Substitutions in a minibinder against a Cyanovirin-N domain

The surface that this binder covers belongs to a Cyanovirin-N domain-containing protein from Alphaproteobacteria. On one side, a strand rich in aromatic residues runs into an acidic loop. Beside it lie a short helical stretch, a loop of mostly small residues, and further strands that present an arginine and a phenylalanine. The binder is a 63-residue minibinder with three helices.

Target sequence: MKVFLVASALVLSATAASAADPSSFQNTCSNIWFHYTDDGGAEIVATCLTADGMPKETSIAMPGIGNKDGSLVMEGGSASFQKSCGSIMLHPSIDGVELTASCRKVDGSFEEASISIDGISNENGTLSN

Starting binder sequence: DFEEEFIEVHREVSRAGLDVRELEEEFNLAYAVAGNERELERLVEELKRRWRARAAEALRRAA

Predicted structure:
Amino acid sequence: MKVFLVASALVLSATAASAADPSSFQNTCSNIWFHYTDDGGAEIVATCLTADGMPKETSIAMPGIGNKDGSLVMEGGSASFQKSCGSIMLHPSIDGVELTASCRKVDGSFEEASISIDGISNENGTLSN
Amino acid sequence: DFEEEFIEVHREVSRAGLDVRELEEEFNLAYAVAGNERELERLVEELKRRWRARAAEALRRAA
Repeated sequence: MKVFLVASALVLSATAASAADPSSFQNTCSNIWFHYTDDGGAEIVATCLTADGMPKETSIAMPGIGNKDGSLVMEGGSASFQKSCGSIMLHPSIDGVELTASCRKVDGSFEEASISIDGISNENGTLSN
Repeated sequence: DFEEEFIEVHREVSRAGLDVRELEEEFNLAYAVAGNERELERLVEELKRRWRARAAEALRRAA
């Protein structure tokens, strides 16, 4: 009996508890795109509906994504992947938002990579996380 | 490091009041059509030259 509790059938619940919620802003925002900021950083730009149904342009800092040998990884802090990746695009869907990019590997070649953008919502026309 | 150089050009174009979304689309196209790193370098160098010239012209026109 004790071995079966370790069998992690219950861990399925733990994985749900440990994950950030998928982004939801794509359900009430349009024109969602990646933007290079003037200070060399990265942000997400969108036109989002306010509680009154009015369109409002808004932006939020890109999560702290980095490039590790051609793969996108969440590192925290400020995004850095834009310094060694190009062709950066955001793909909204009913289930969330995916970021894709072509990222430079250590050997100088580039590889197509993707990462989920989680935890961003529209709060009365303002992107929030 | 083509990406860092692009970021610098992007800042210059933005400060000149030009449409940075058009610039970003051209950068993305370079990645889509380049068959190797050398082709990408050539396309990005040409893109930088054209957009810097446009930015300089826009600043002169505004002065």

All structures and outcomes described here come from computation, and none is an experimental measurement. Each design makes one substitution in the best design so far and is compared with it, beginning with the starting binder.

1. Arg21Gln replaces a residue of binder helix 2 that lies against the target's Trp33. The design is predicted to bind more weakly, and Arg21 stays. The model gives no reliable placement for the glutamine, so its contacts cannot be read. A plausible reason for the loss is that arginine's long chain and flat, charged tip suit a tryptophan ring better than a shorter, neutral amide does.

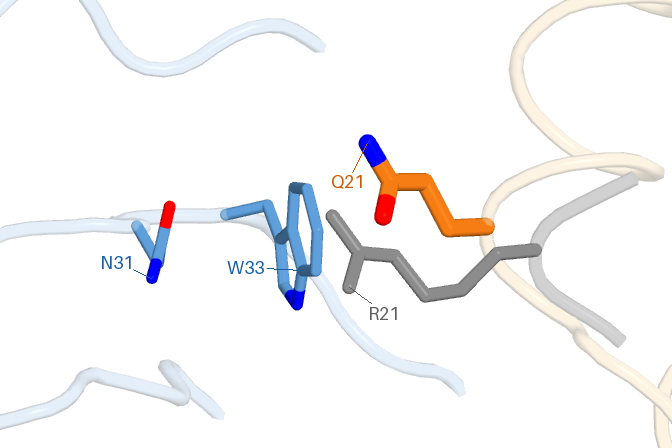
Arg21Gln, with the old side chain in gray, the new one in orange, and target residues Asn31 and Trp33 in blue. Only one of the repeated predictions is pictured each time, with dashes for its possible hydrogen bonds; the text counts only contacts that most of the models share.

2. Glu3Phe changes a helix 1 residue that touches the target's Lys83, Ser84 and Cys85 and forms a salt bridge with its Arg104. Computed binding goes up sharply, and this becomes the best design so far. The phenylalanine settles among target Tyr36, Gly40, Gln82 and Lys83. Binder His10 gains hydrogen bonds to the target's Asp38 and Tyr36 backbone, while binder Glu4 and Ile7 give up some contacts. Burying a ring here is probably worth more than the salt bridge.

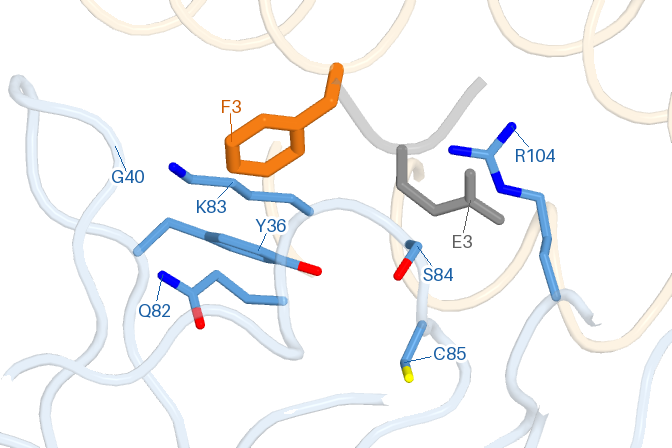
Glu3Phe among target residues Tyr36, Gly40, Gln82, Lys83, Ser84, Cys85 and Arg104.

3. Asn28Tyr alters helix 2, where the asparagine rests on target Ser87 and hydrogen-bonds to target Tyr36 and to the backbone of Ser87 and Ile88. The substitution is predicted to be severely damaging and is not kept. Where the tyrosine would sit is uncertain. Its ring is probably too large for a place where a small amide fits close to the target's main chain.

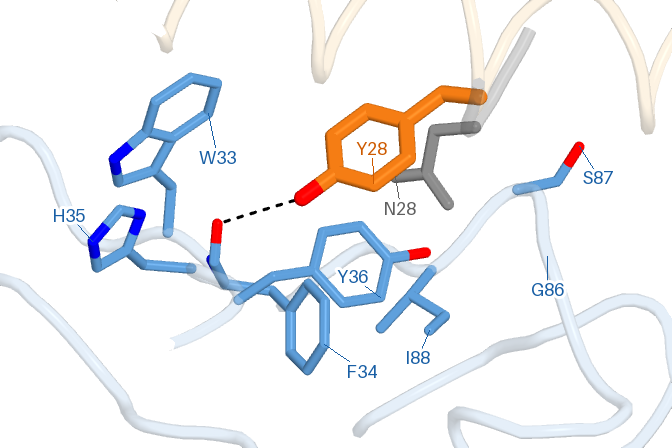
Asn28Tyr with target residues including Tyr36, Gly86, Ser87 and Ile88.

4. Glu24Val exchanges a helix 2 glutamate that lies along target His35 and Tyr36, hydrogen-bonding to the former and to the backbone of the latter. Computed binding goes down steeply, so Glu24 remains. Valine touches only Tyr36, and binder Ser14 also loses its hydrogen bond to target Asp38. The likely cause is that a short, nonpolar side chain cannot satisfy the polar groups on this strand.

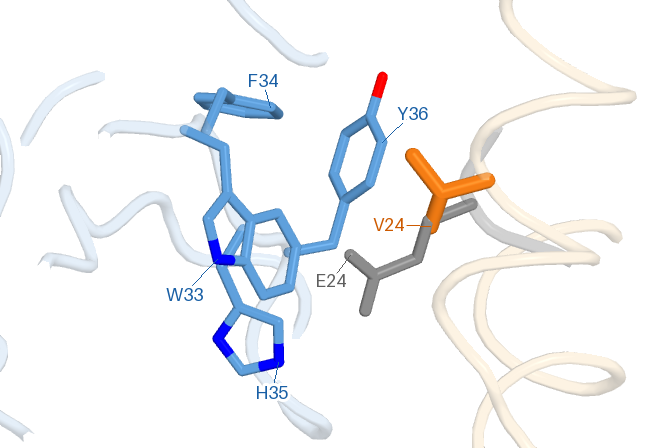
Glu24Val beside the target strand from Trp33 to Tyr36.

5. Phe3Leu swaps the helix 1 ring that sits among target Tyr36, Gly40, Gln82 and Lys83 for a branched chain. This design is predicted to bind far more weakly, and Phe3 is retained. Leucine keeps the other neighbours but misses Gly40, and binder His10 and Ser14 lose contacts with target Tyr36 and Asp38, respectively. Hydrophobic character alone seems insufficient here without the reach and flat face of the ring.

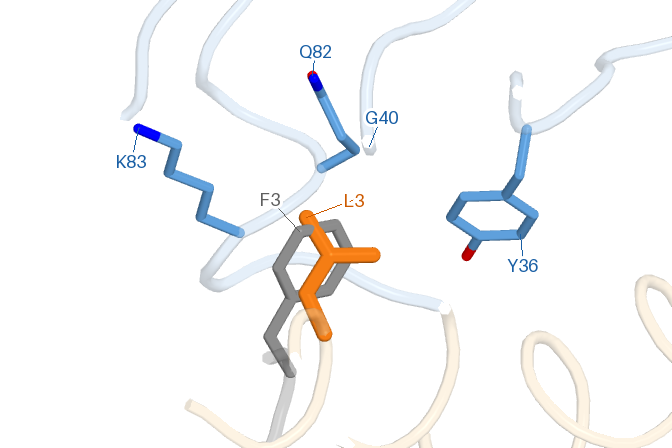
Phe3Leu with target residues Tyr36, Gly40, Gln82 and Lys83.

6. Asn36Ser falls in the binder loop between helices 2 and 3, where the asparagine only grazes target Phe110. The substitution is predicted to be tolerated, with binding about the same, and it is not carried forward. Serine makes equally faint contact with Phe110, which suggests that neither side chain contributes much at this edge of the interface.

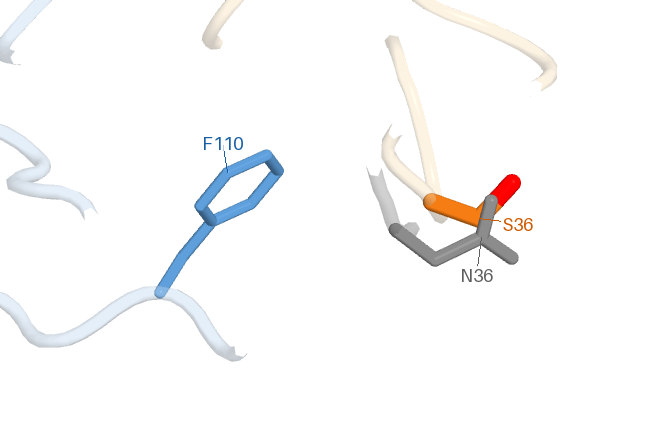
Asn36Ser near the target's Phe110.

7. Tyr31Trp enlarges a helix 2 aromatic residue that covers target Ser84, Cys85, Gly86 and Arg104. The design is predicted to bind more tightly, and Trp31 joins Phe3 in the best design so far. Tryptophan still lies over Ser84 to Gly86 and now reaches target Phe110, although binder Phe2 loses touch with Arg104. The broader ring probably helps by spanning from the target's small residues to its phenylalanine.

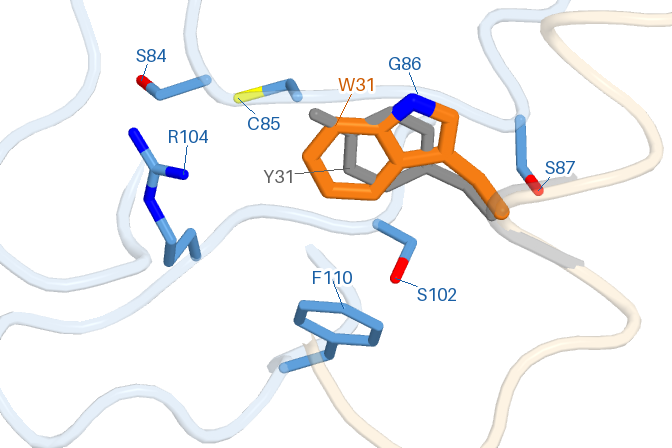
Tyr31Trp with target residues Ser84 to Ser87, Ser102, Arg104 and Phe110.

8. His10Lys replaces a helix 1 histidine that nestles against target Tyr36, Thr37 and Asp38, with hydrogen bonds to the Tyr36 backbone and to Asp38. It is predicted to impair binding greatly, and His10 stays. Lysine hydrogen-bonds to the backbone of Tyr36 and Thr37 but lacks the ring's close packing, and binder Arg11 lets go of Asp38. Even beside an acidic loop, positive charge apparently cannot make up for shape.

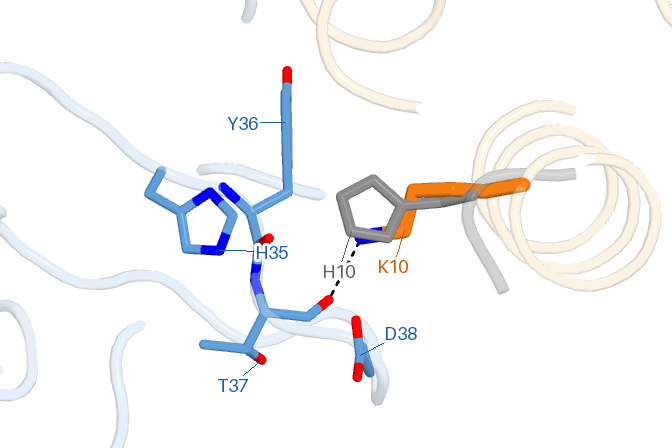
His10Lys alongside target residues His35, Tyr36, Thr37 and Asp38.

9. His10Asn puts a small amide in place of the same ring, which spans target Tyr36 to Asp38. Computed binding goes down by a wide margin, and the design is set aside. Asparagine only brushes Asp38. Although it can mimic some of histidine's hydrogen bonding in other settings, here it appears too short to engage the target.

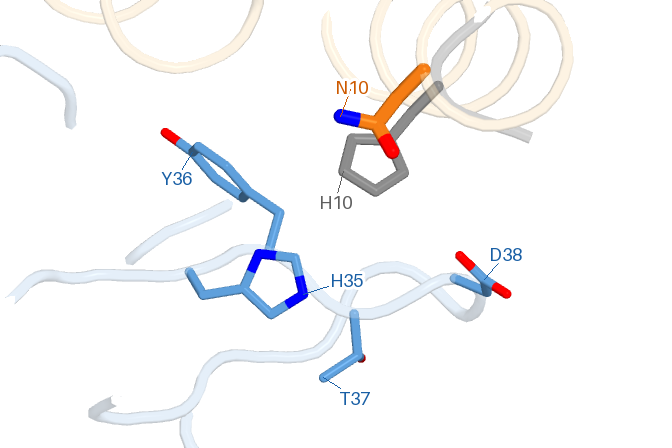
His10Asn facing the target segment from His35 to Asp38.

10. Phe2Val changes a residue near the start of helix 1 that now has no lasting contact with the target. The substitution is predicted to be advantageous, and Val2 is carried forward with Phe3 and Trp31. Valine comes just within reach of target Arg104. Binder Trp31 gains contact with target Ser102, while binder Asn28 and Ala32 lose backbone hydrogen bonds to target Ser87. These mixed changes do not clearly explain the gain.

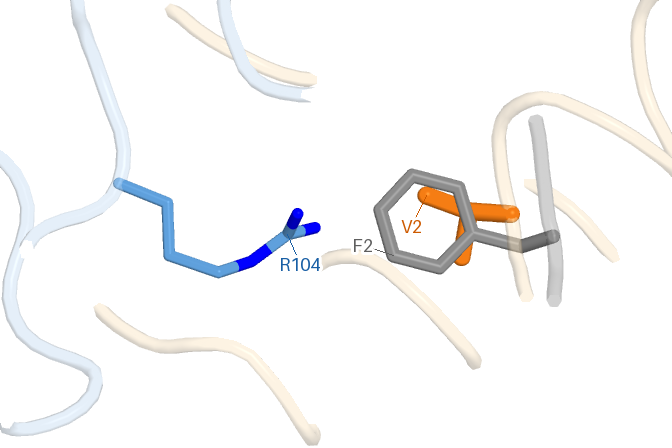
Phe2Val near the target's Arg104.

11. Phe6Ile substitutes a helix 1 ring that leans on target Tyr36. The result is predicted to bind more weakly, so Phe6 is kept. Isoleucine finds no stable partner on the target, although neighbouring binder Ile7 now touches Tyr36. The shorter, branched side chain probably cannot reproduce the contact between aromatic rings.

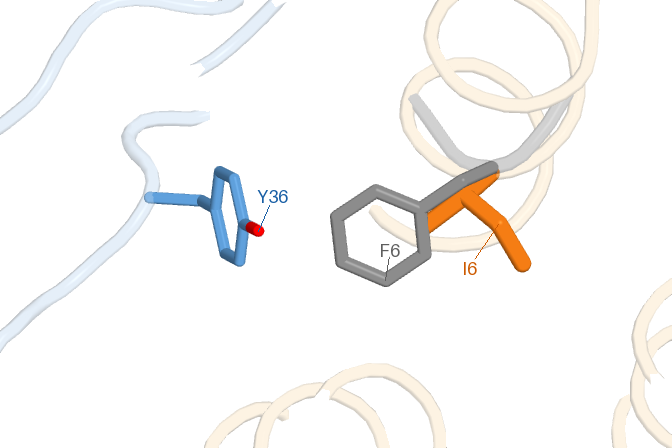
Phe6Ile beside the target's Tyr36.

12. Arg11Asn shortens a helix 1 residue that lies against target Asp38 and hydrogen-bonds to its backbone. Computed binding goes down, and Arg11 remains. Asparagine makes the same kinds of contact, so these do not account for the difference. One possibility is the loss of general attraction between arginine's positive charge and the target's Asp38 and Asp39.

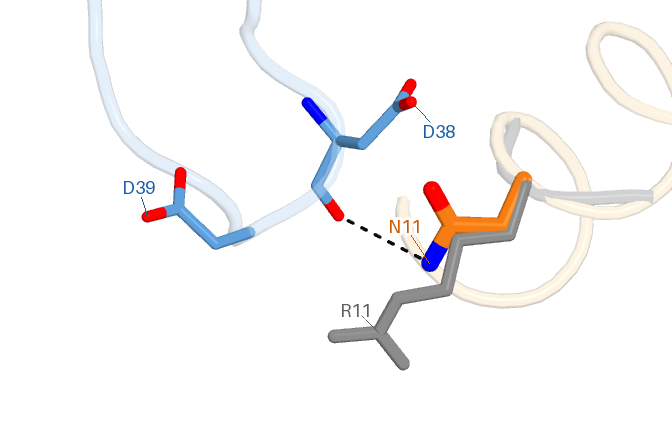
Arg11Asn with target residues Asp38 and Asp39.

13. Ile7Glu introduces an acid at a helix 1 position that touches target Gly40. The substitution is predicted to be damaging and is dropped. Glutamate keeps the contact and even adds a hydrogen bond to the Gly40 backbone. That bond may not repay the cost of partly burying a negative charge near the target's acidic loop, and binder Trp31 also loses contact with target Ser102.

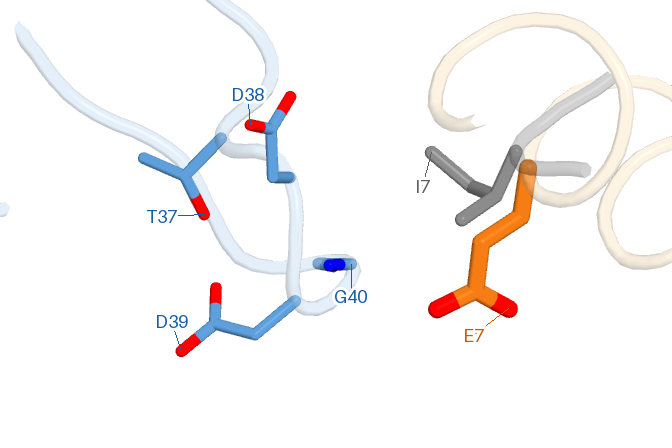
Ile7Glu next to target residues Thr37, Asp38, Asp39 and Gly40.

14. Phe27Met trades a helix 2 ring that contacts target Tyr36 for a flexible chain. Computed binding is essentially unchanged, and the best design so far keeps Phe27. Methionine makes no persistent target contact, binder Ile7 comes against Tyr36, and binder Asn28 loses its hydrogen bond to that tyrosine. Neither this bond nor the Phe27 ring appears to be essential.

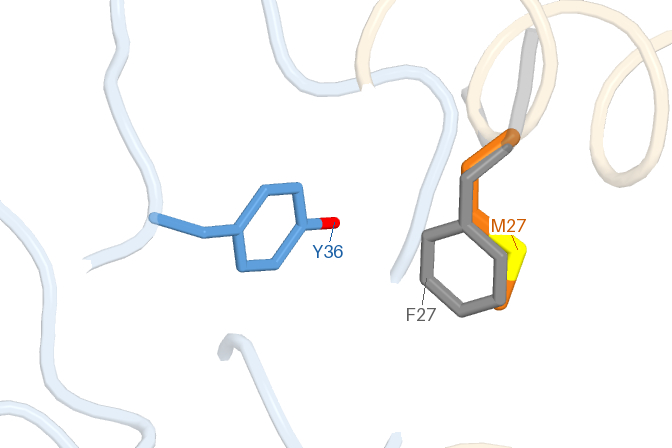
Phe27Met with the target's Tyr36.

15. Trp31Ala leaves a methyl group where the helix 2 tryptophan now spreads over target Ser84 to Ser87, Ser102, Arg104 and Phe110. The design is predicted to bind much more weakly, and Trp31 stays. Alanine reaches only Gly86 and Ser87. Binder Asp1 gains a salt bridge to Arg104, but binder Phe3 leaves target Tyr36, Gly40 and Gln82 for Ser84 and Cys85. A large ring at position 31 therefore seems both to cover its own patch and to keep Phe3 in place.

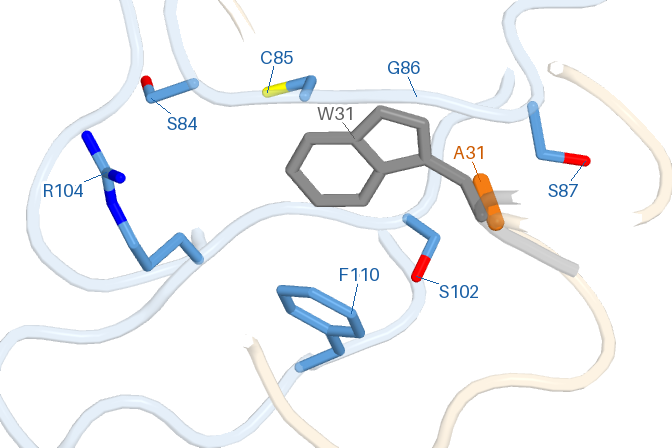
Trp31Ala over target residues Ser84 to Ser87, Ser102, Arg104 and Phe110.

16. Phe27Val places a small branched residue where the helix 2 phenylalanine meets target Tyr36. It is predicted to be tolerated, with no clear gain or loss, and Phe27 is left in place. Valine still touches Tyr36, while binder Asn28 again loses its hydrogen bond to it. Taken with the methionine result, this suggests that position 27 accepts nonpolar side chains of quite different shapes.

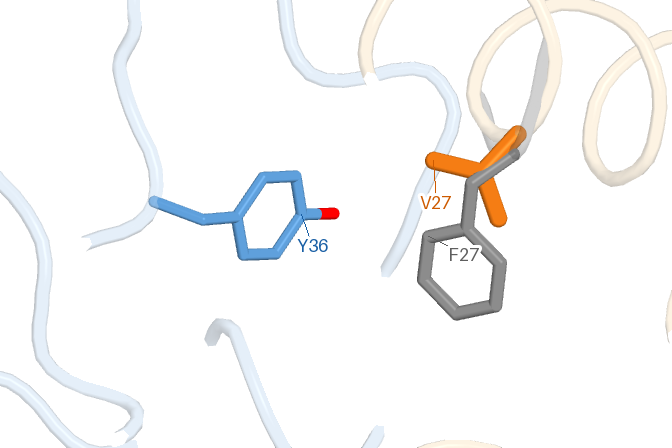
Phe27Val next to the target's Tyr36.

17. His10Leu sets a nonpolar side chain in place of the histidine that fits against target Tyr36 to Asp38 and hydrogen-bonds there. The substitution is predicted to impair binding and is not adopted. Leucine rests on Asp38 without hydrogen bonds, and binder Ser14 loses its own bond to that residue. The penalty is milder than those seen with lysine and asparagine, perhaps because leucine preserves some close packing. Of the residues tried, only histidine combines packing with hydrogen bonding.

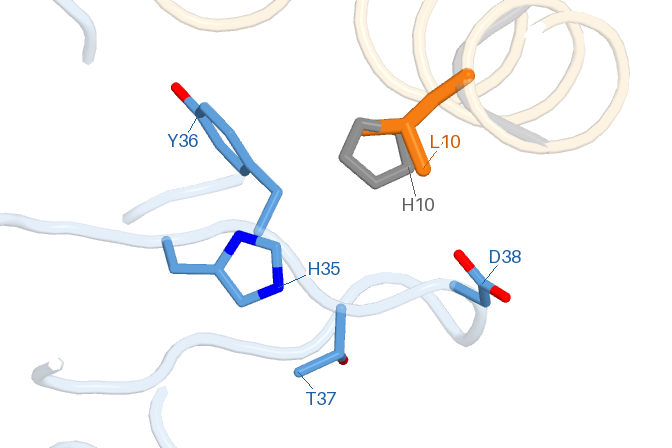
His10Leu with target residues His35, Tyr36, Thr37 and Asp38.

18. Arg11Asp reverses the charge of the helix 1 residue that contacts target Asp38 and bonds to its backbone. Computed binding goes down, and Arg11 is retained. The aspartate loses those interactions and sits close to the negative charge of Asp38, while binder Trp31 parts from target Ser87 and Ser102. Repulsion probably contributes, but the decline with neutral asparagine suggests that losing arginine is itself costly.

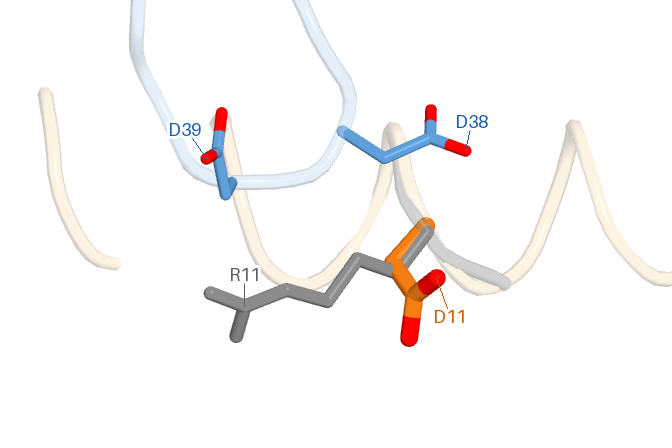
Arg11Asp beside target residues Asp38 and Asp39.

19. Ser14Asn enlarges a helix 1 residue that hydrogen-bonds to target Asp38. Predicted binding holds about level, so Ser14 stays. Asparagine preserves the hydrogen bond and also rests against Asp38. The extra contact brings no evident benefit, and either small hydrogen-bond donor seems to serve.

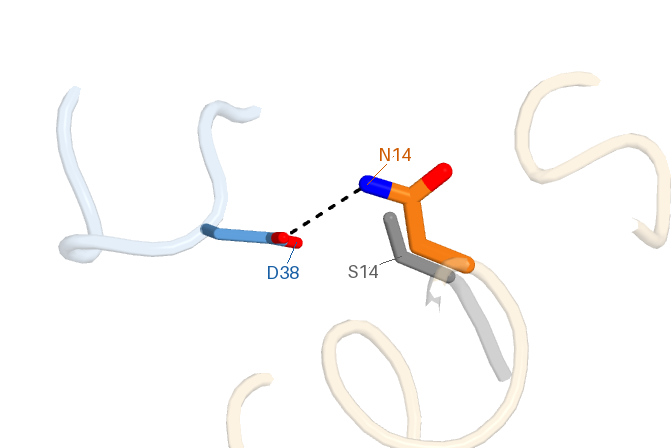
Ser14Asn with the target's Asp38.

The best design overall is design 10, which carries Phe2Val+Glu3Phe+Tyr31Trp. It is predicted to bind far more tightly than the starting binder, and its interface is modelled with confidence.

Final binder sequence: DVFEEFIEVHREVSRAGLDVRELEEEFNLAWAVAGNERELERLVEELKRRWRARAAEALRRAA

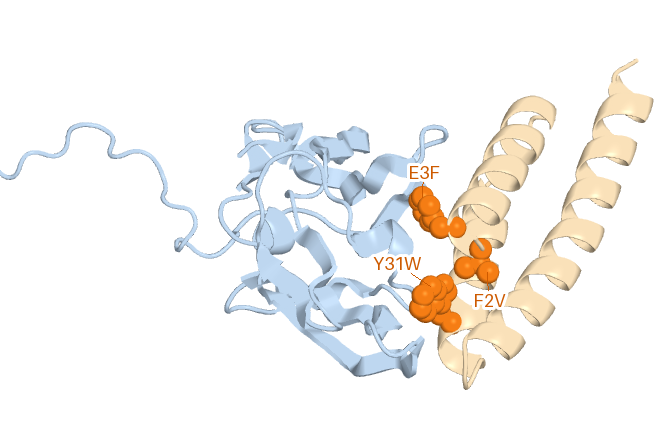
The whole final complex, with the target in pale blue, the binder in pale orange, and the side chains that differ from the start as orange spheres.

Against this target, the predictions favor a binder with two aromatic anchors. Phenylalanine at binder position 3 fits among target Tyr36, Gly40, Gln82 and Lys83, where glutamate and leucine fare far worse. Tryptophan at position 31 covers the surface from target Ser84 and Gly86 across to Phe110, and is preferred to tyrosine and greatly preferred to alanine.

The predictions also depend heavily on closely fitted polar residues: binder His10 against target Tyr36 to Asp38, binder Glu24 against target His35 and Tyr36, and binder Asn28 against the backbone of target Ser87 and Ile88. Support comes from binder Phe6, Ile7, Arg11 and Arg21, which meet target Tyr36, Gly40, Asp38 and Trp33, respectively. Valine is favored over phenylalanine at binder position 2, for reasons that remain unclear. There is more freedom at binder positions 14 and 36, where serine and asparagine perform alike, and at position 27, where several nonpolar residues do.

What the predictions disfavor is shrinking the anchors, giving up the ring at binder position 6 or 10, placing a bulky ring at 28 or a short nonpolar residue at 24, removing the arginine at 11 or 21, and bringing acidic side chains up to the target's Asp38 and Asp39 loop.